# Mutating a minibinder against a ChsH2 OB-fold protein

The target was a ChsH2 C-terminal OB-fold domain-containing protein from Actinomycetota: MEYKDETTSISGSWNLGQWHWKHETAVLMQHFLASLKDKKVLGLKCPECGLVYCPPKPYCSCLSIPEEWVEISDEGVVTTFTFSGSWSYGGMEEGAGTPRIIVGVMLDGSNTEMLSQLEDADRDHVDVGMRVKVKWADEPQGTIEDVMHSLPA

The starting design was an 81-residue minibinder: SHAGMDIVIEQDGDHVIVYVRSDDDLTLHEIYDGADYIVQMMAVLGAKTFEITADFKNKKDERRLMEVLAEYLGVDPSAIQ

A model of the two together, with the target as the first chain:
């Protein structure tokens, strides 16, 4: 074991409805999440460098403050992907079913990656650059879960 | 690696285990980026329980990351071990 009493850890139970953000981020997220009820995805644009953050952030990597809300596409491209699964016995190799496909998606109009589960796709045909779209529920609830599922576009 | 951090996430059913390591001094932006990524991944994986362990060279950055994660996950800061 590499832990030499100099490591820190936390553990516990959690559910998505208890995701807390710092005050500054929470104000931005409230606005972003509310727009999802209308199936509208917002990004927050930095006036200095033009980067568009989705989900929004309270400050830019250029050290300025993103201030302009812009509507961005609910379609984009896969920038990263990985596979995950449920354990069934002794390890991570055997799940109860097909491993989930987790994708990082850059929605058209944004400059940042948002993670989601890719559905209705064959794991052998997932690639960087693949077109995907947000899988909207009929009545989005205005929660982060609204944008946590993607489909091949 | 992500945001100057090496992040390893393992899943055991609804339980997620996260190991985070960094040998770099991190900016505030990088700390929040890493925390956002970890919690975003936990959400996508459907985590219901978790263990997150950090081992940074810069212990000030390590503490700050864990405090942000504790806030995000509703953990009392006194529970950081």
């Amino acid at each position: 074991m590499e832990y030499k009493d100099e490591t820190t850890s936390i553990s516990g139970s959690w559910n998505l409805g208890q995701w807390h953000w710092k005050h500054e981020t929470a104000v931005l997220m409230q606005h972003f999440l509310a727009s999802l009820k209308d199936k509208k995805v917002l990004g927050l644009k930095c006036p200095e460098c033009g980067l568009v953050y989705c989900p929004p952030k309270p400050y830019c990597s250029c050290l300025s403050i993103p201030e302009e809300w812009v509507e961005i596409s609910d379609e984009g491209v896969v920038t990263t992907f990985t596979f995950s699964g449920s354990w069934s016995y002794g390890g991570m190799e055997e799940g109860a079913g097909t491993p989930r496909i987790i994708v990082g998606v850059m929605l058209d109009g944004s400059n940042t990656e948002m993670l989601s589960q890719l559905e209705d796709a064959d794991r052998d045909h997932v690639d960087v650059g693949m077109r995907v779209k947000v899988k909207w529920a009929d009545e989005p609830q205005g929660t982060i879960e609204d944008v946590m599922h993607s489909l091949p576009a | 690696s992500h945001a100057g951090m090496d992040i390893v996430i393992e899943q055991d059913g609804d339980h997620v285990i996260v190991y985070v390591r960094s040998d770099d001094d991190l900016t505030l932006h990088e700390i929040y980026d890493g925390a956002d990524y970890i919690v975003q991944m936990m959400a996508v994986l459907g985590a219901k329980t978790f263990e997150i362990t950090a081992d940074f060279k810069n212990k000030k950055d390590e503490r700050r990351l864990m405090e942000v994660l504790a806030e995000y996950l509703g953990v009392d800061p006194s529970a950081i071990q």

The binder's third strand paired with the target's T8–S13 strand, flanked by the binder's second helix. Its first helix lay against target residues W14, W19, I102 and L115 and reached K57 and Y59. All structures and binding effects described here were computed, and would need experiments to confirm them. Each step mutated the best design so far, the incumbent, and was compared with it.

## Step 1: Q11T

I'd call Q11T neutral for predicted binding, and the incumbent stayed. In the binder's first strand, glutamine had hydrogen-bonded to target W87 and R100, whereas the shorter threonine only grazed W87. Those bonds appeared dispensable, or were offset by a new one from binder E71 to target K22.

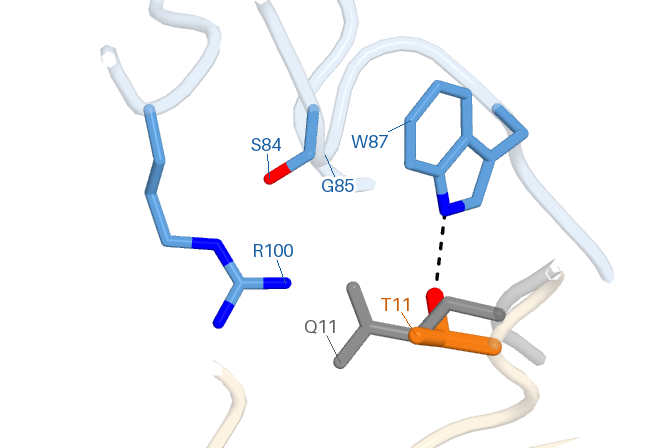
Q11T near target W87 and R100, with the old side chain gray, the new one orange and target residues blue. Here and below, any dashes link polar atoms that lie close in one sampled model; a bond that most other predictions lack is treated as absent in the text.

## Step 2: Y72E

The Y72E substitution greatly enhanced predicted affinity and gave a new incumbent. This second-helix position kept its backbone hydrogen bond to target H20 but stopped packing against W19 and W21. Meanwhile, binder A43 reached target W19, and binder D33 hydrogen-bonded to target Y59. Removing the bulky ring may have let the first helix seat better.

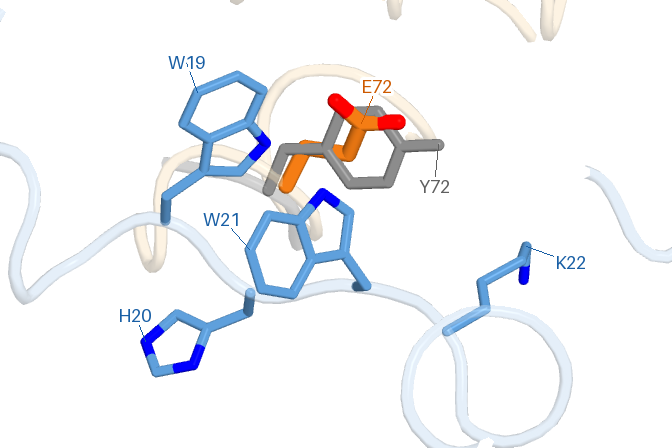
Y72E beside target W19, H20 and W21.

## Step 3: D12E, V44Y and A47V

Against the target, this trio made for a far worse predicted binder and was dropped. Binder D12 had rested on target W87, and A47 had brushed target W14. First-helix V44 had nestled among target I102, L115, S116 and Q117, where tyrosine may not fit. The mutant could not be placed reliably, leaving the cause uncertain.

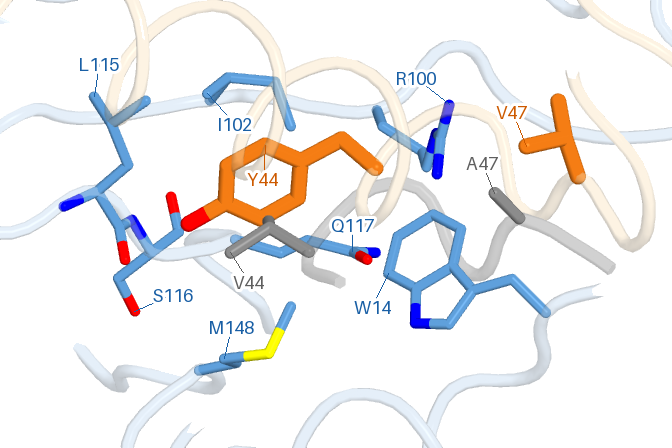
V44Y and A47V with target W14, I102 and L115–Q117.

## Step 4: V39A

Predicted binding after V39A was stronger, and the mutation was carried forward. In the first helix, valine had touched target W14 and W19; alanine touched only W19. Binder G74 gained a backbone hydrogen bond with target Q18, suggesting that a smaller side chain allowed a closer fit nearby.

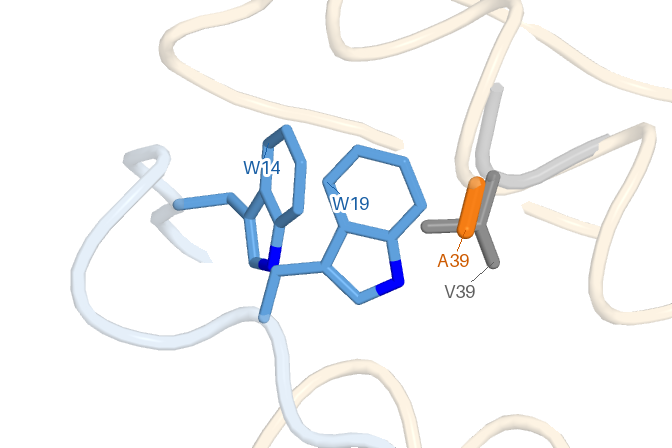
V39A beside target W14 and W19.

## Step 5: D33S, M41L and E51R

With these mutations introduced, modelled affinity fell, and the incumbent stood. In the first helix, S33 lost the salt bridge to target K57 and the hydrogen bond to Y59, while L41 kept target L115 but lost I102. Third-strand R51 added a hydrogen bond to target S9, and binder D36 took up K57, apparently without compensating. No single mutation could be blamed.

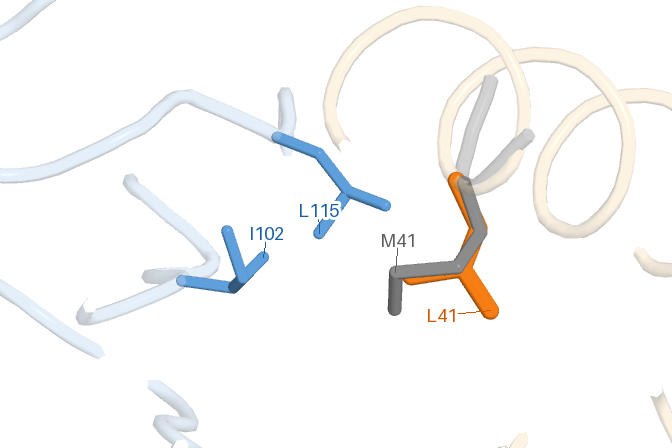
M41L with target I102 and L115.

## Step 6: A54P

The A54P change hurt predicted binding and was discarded. Third-strand alanine had shared a backbone hydrogen bond with target T8. Proline, which lacks an amide hydrogen, merely leaned on T8, and binder E62 also lost its hydrogen bonds there. The strand pairing had probably frayed.

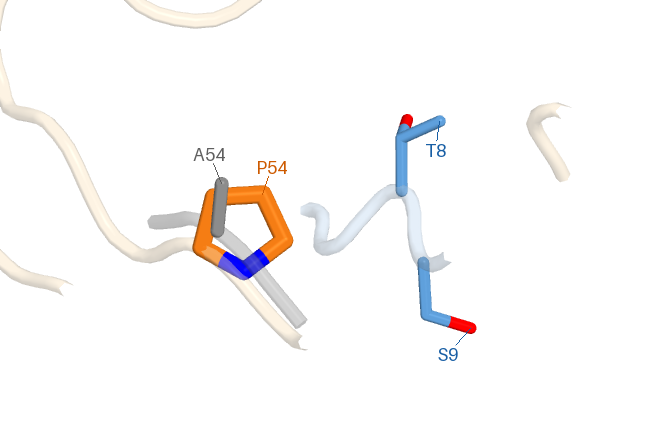
A54P opposite target T8 and S9.

## Step 7: F50P

I'd call F50P a heavy loser for predicted binding, and it was not kept. From the third strand, phenylalanine had covered target I10 through W14. Proline retained a backbone bond with G12 but packed only against W14, pointing to lost side-chain burial as a likely cost.

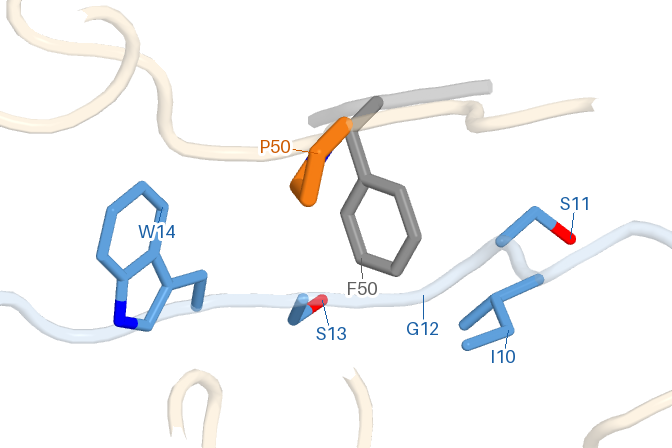
F50P along target I10–W14.

## Step 8: M42V, F50L and Q81H

These substitutions sharply reduced computed affinity, leaving the incumbent in place. First-helix V42 still met target W14, and terminal H81 kept its backbone bond to target S9. However, L50 no longer packed against target G12 and S13, and binder I52 left target I10. This echoed the previous step, although F50L was not tested alone.

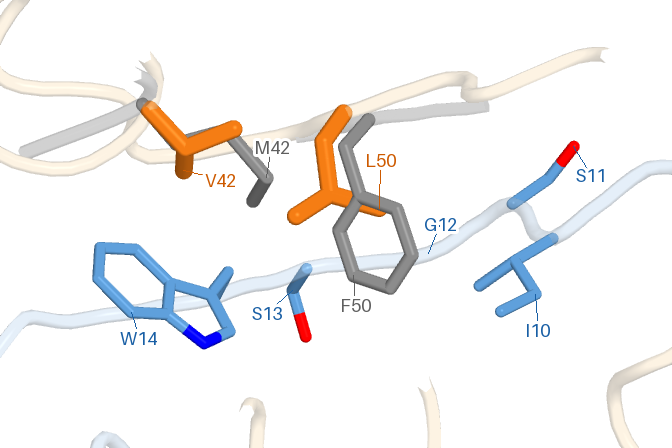
F50L and M42V with target I10–W14.

## Step 9: Y32F, Y37W and A39R

These first-helix mutations made for a much poorer predicted binder and were set aside. F32 lost target K22, while W37 stayed on target L115. R39 hydrogen-bonded to the backbone of target H20, which lost its bond to binder E72. The long arginine may have intruded, though its effect was not isolated.

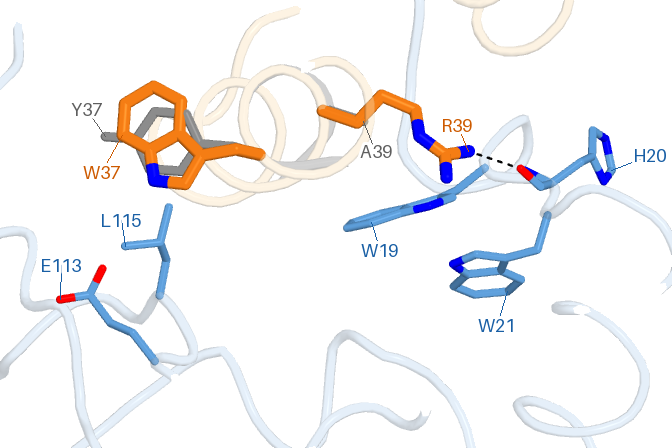
A39R and Y37W near target W19, H20 and L115.

## Step 10: L73A

Modelled binding after L73A was far weaker, so leucine stayed. In the second helix, it had both packed against target W14 and hydrogen-bonded to it through the backbone. Alanine touched W19 instead, and binder A43 also lost W14, suggesting that leucine's bulk organized the packing around this tryptophan.

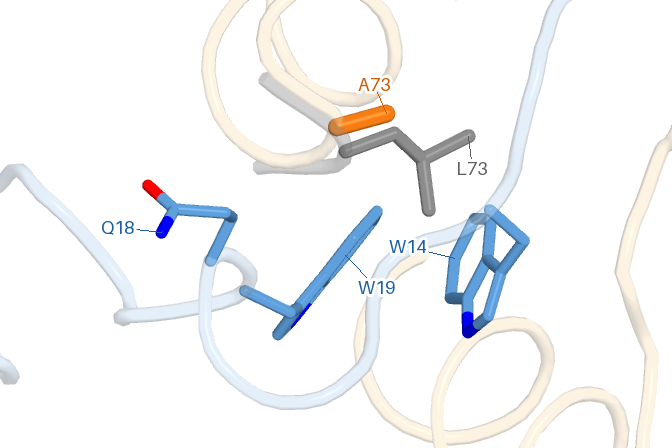
L73A among target W14, Q18 and W19.

## Step 11: Y19L, D55R and M66I

With these mutations introduced, predicted affinity rose, and all three entered the incumbent. Third-strand R55 kept contact with target T7 and formed a salt bridge to D5, which aspartate could not offer. Second-helix I66 retained target T8 and I10 but lost S9. Binder position 19 had no stable contact before or after. Charge pairing was a plausible, unisolated cause.

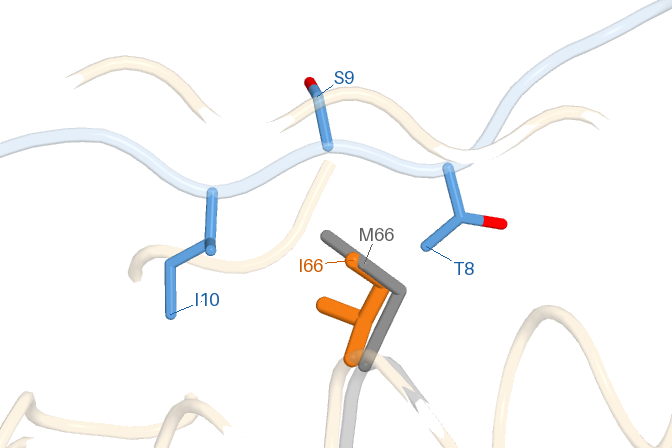
M66I against target T8, S9 and I10.

## Step 12: V75M

The V75M change was neutral for computed binding and was not adopted. Either hydrophobic side chain reached target I10 from this binder loop. Binder I80 lost its own contact with I10, at no evident net cost.

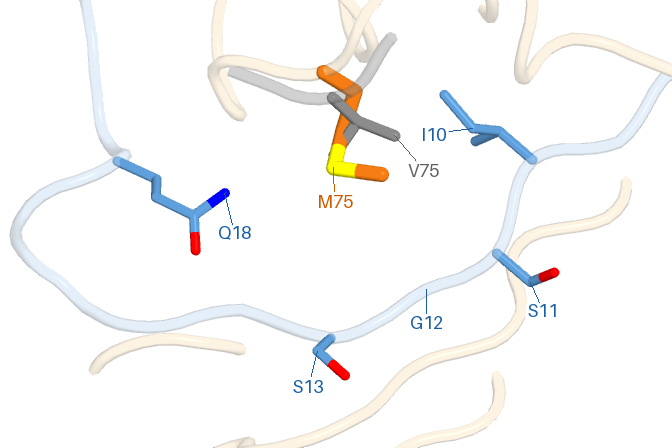
V75M near target I10 and Q18.

## Step 13: E72Y

I'd call E72Y a loser by a wide margin in predicted binding, so glutamate remained. The restored tyrosine packed against target W21, but binder A43 lost target W19 and binder D33 lost its hydrogen bond to target Y59. This mirrored step 2, supporting the inference that the ring disturbed the first helix's seating.

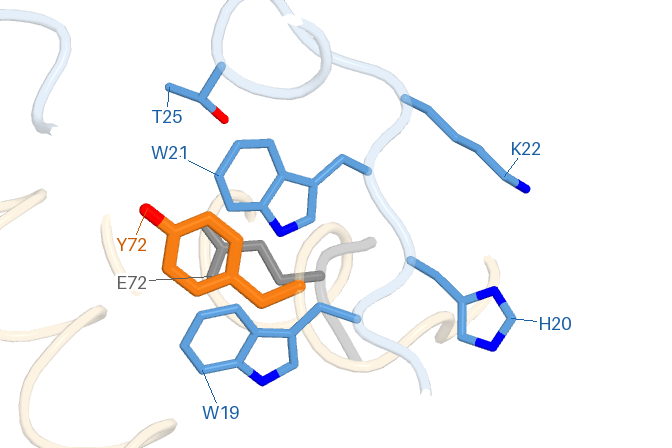
E72Y beside target W19, H20 and W21.

## Step 14: I80L

The I80L substitution reduced predicted affinity and was dropped. In the binder's terminal loop, leucine kept isoleucine's contact with target I10 and added Y3 and T7. These broader contacts did not explain the decline.

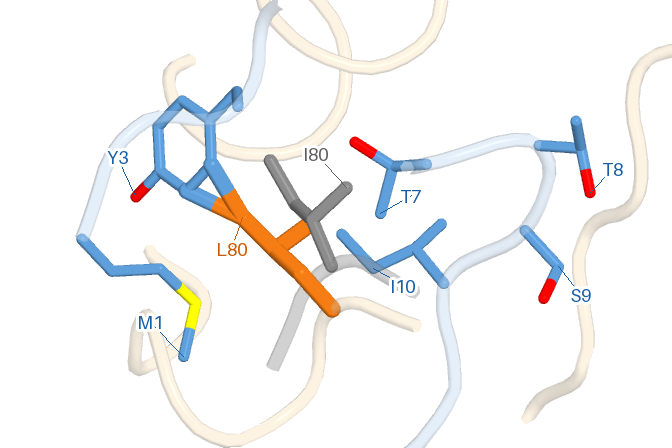
I80L with target Y3, T7 and I10.

## Step 15: Y37F, A39F and K48R

Against the target, this combination made for a far worse modelled binder, and the incumbent held. The mutated residues kept their respective target partners, L115, W19 and W14. Yet binder Q40 lost target W19, while binder A43's packing and L73's hydrogen bond to target W14 disappeared. Crowding by F39 would fit the earlier results there, but remained an inference.

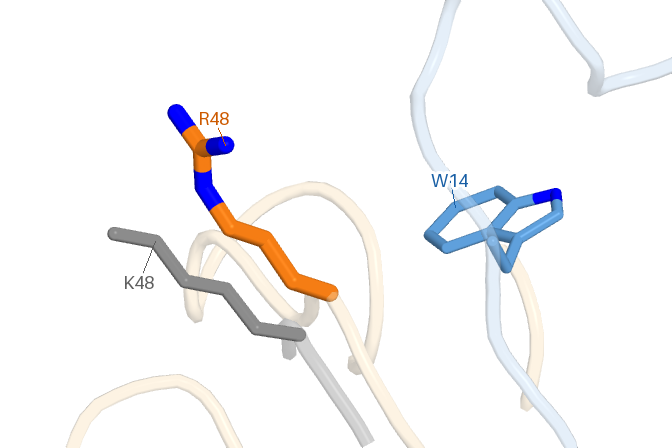
K48R beside target W14.

## Step 16: D12W

Predicted binding after D12W was about the same, and aspartate stayed. Tryptophan brought this first-strand position, by then without a lasting contact, onto target W87. As in step 1, contact between this strand and W87 seemed to matter little.

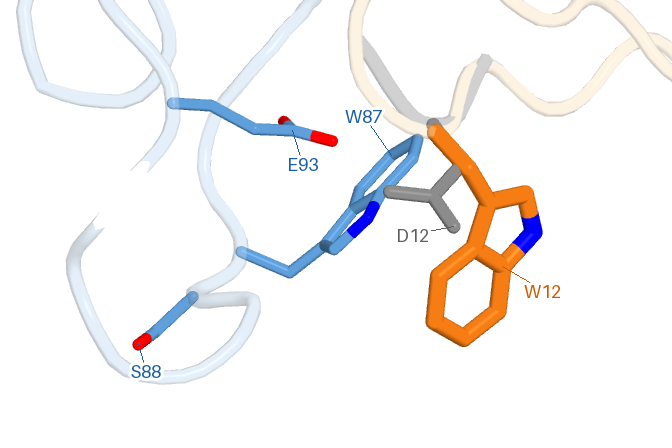
D12W near target W87, S88 and E93.

## Step 17: L73E

With L73E introduced, computed affinity fell steeply, and the mutation was rejected. Glutamate still touched target W14 but lost the backbone hydrogen bond, and binder A43 parted from target W14 and W19. A charge was probably poorly tolerated in this hydrophobic cluster.

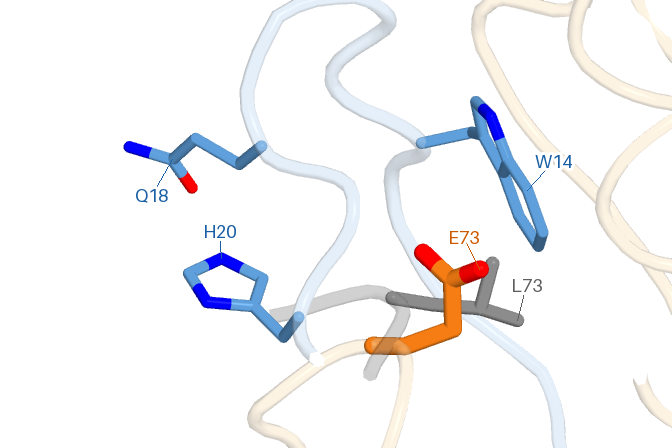
L73E among target W14, Q18 and H20.

## Step 18: E62T, R63T and A79I

These changes hurt predicted binding and were not retained. Second-helix E62 had hydrogen-bonded to the backbone and side chain of target T8; the shorter threonine only packed there. Binder positions 63 and 79 had little contact before or after, making E62T the likeliest cause, though unproven.

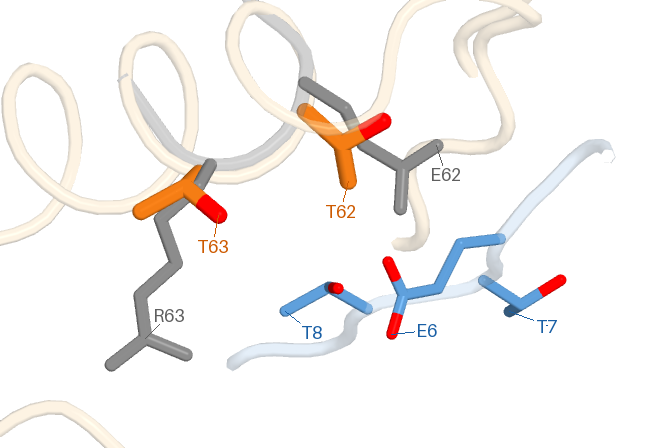
E62T and R63T beside target E6, T7 and T8.

## The resulting design

The best design carried Y19L, V39A, D55R, M66I and Y72E. Its interface was modelled confidently, and it was predicted to bind far better than the start.

Its sequence was: SHAGMDIVIEQDGDHVIVLVRSDDDLTLHEIYDGADYIAQMMAVLGAKTFEITARFKNKKDERRLIEVLAEELGVDPSAIQ

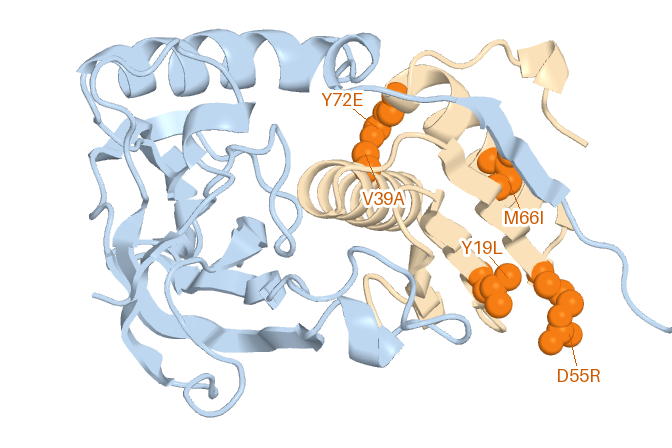
The final complex, with the target pale blue, the binder pale orange and side chains differing from the start as orange spheres.

## What this target wants from a binder

The predictions favored a binder strand paired with target T8–G12 through the backbones of F50, I52 and A54, with a broad aromatic side chain at 50. Around target W14 and W19, they favored hydrophobic leucine at binder position 73, small alanine at 39, and glutamate over tyrosine at 72.

Evidence from combined mutations was less direct. It supported hydrophobic binder M41 and V44 against target I102 and L115, an acid at 33 facing target K57, arginine at 55 facing target D5, and glutamate at 62 reaching target T8.

The predictions disfavored proline at binder positions 50 and 54, shrinking or charging L73, leucine at 80, and probably bulky residues at 39 and 44. Added contact alone did not ensure better predicted binding; preserving the fit of neighboring residues appeared to matter more.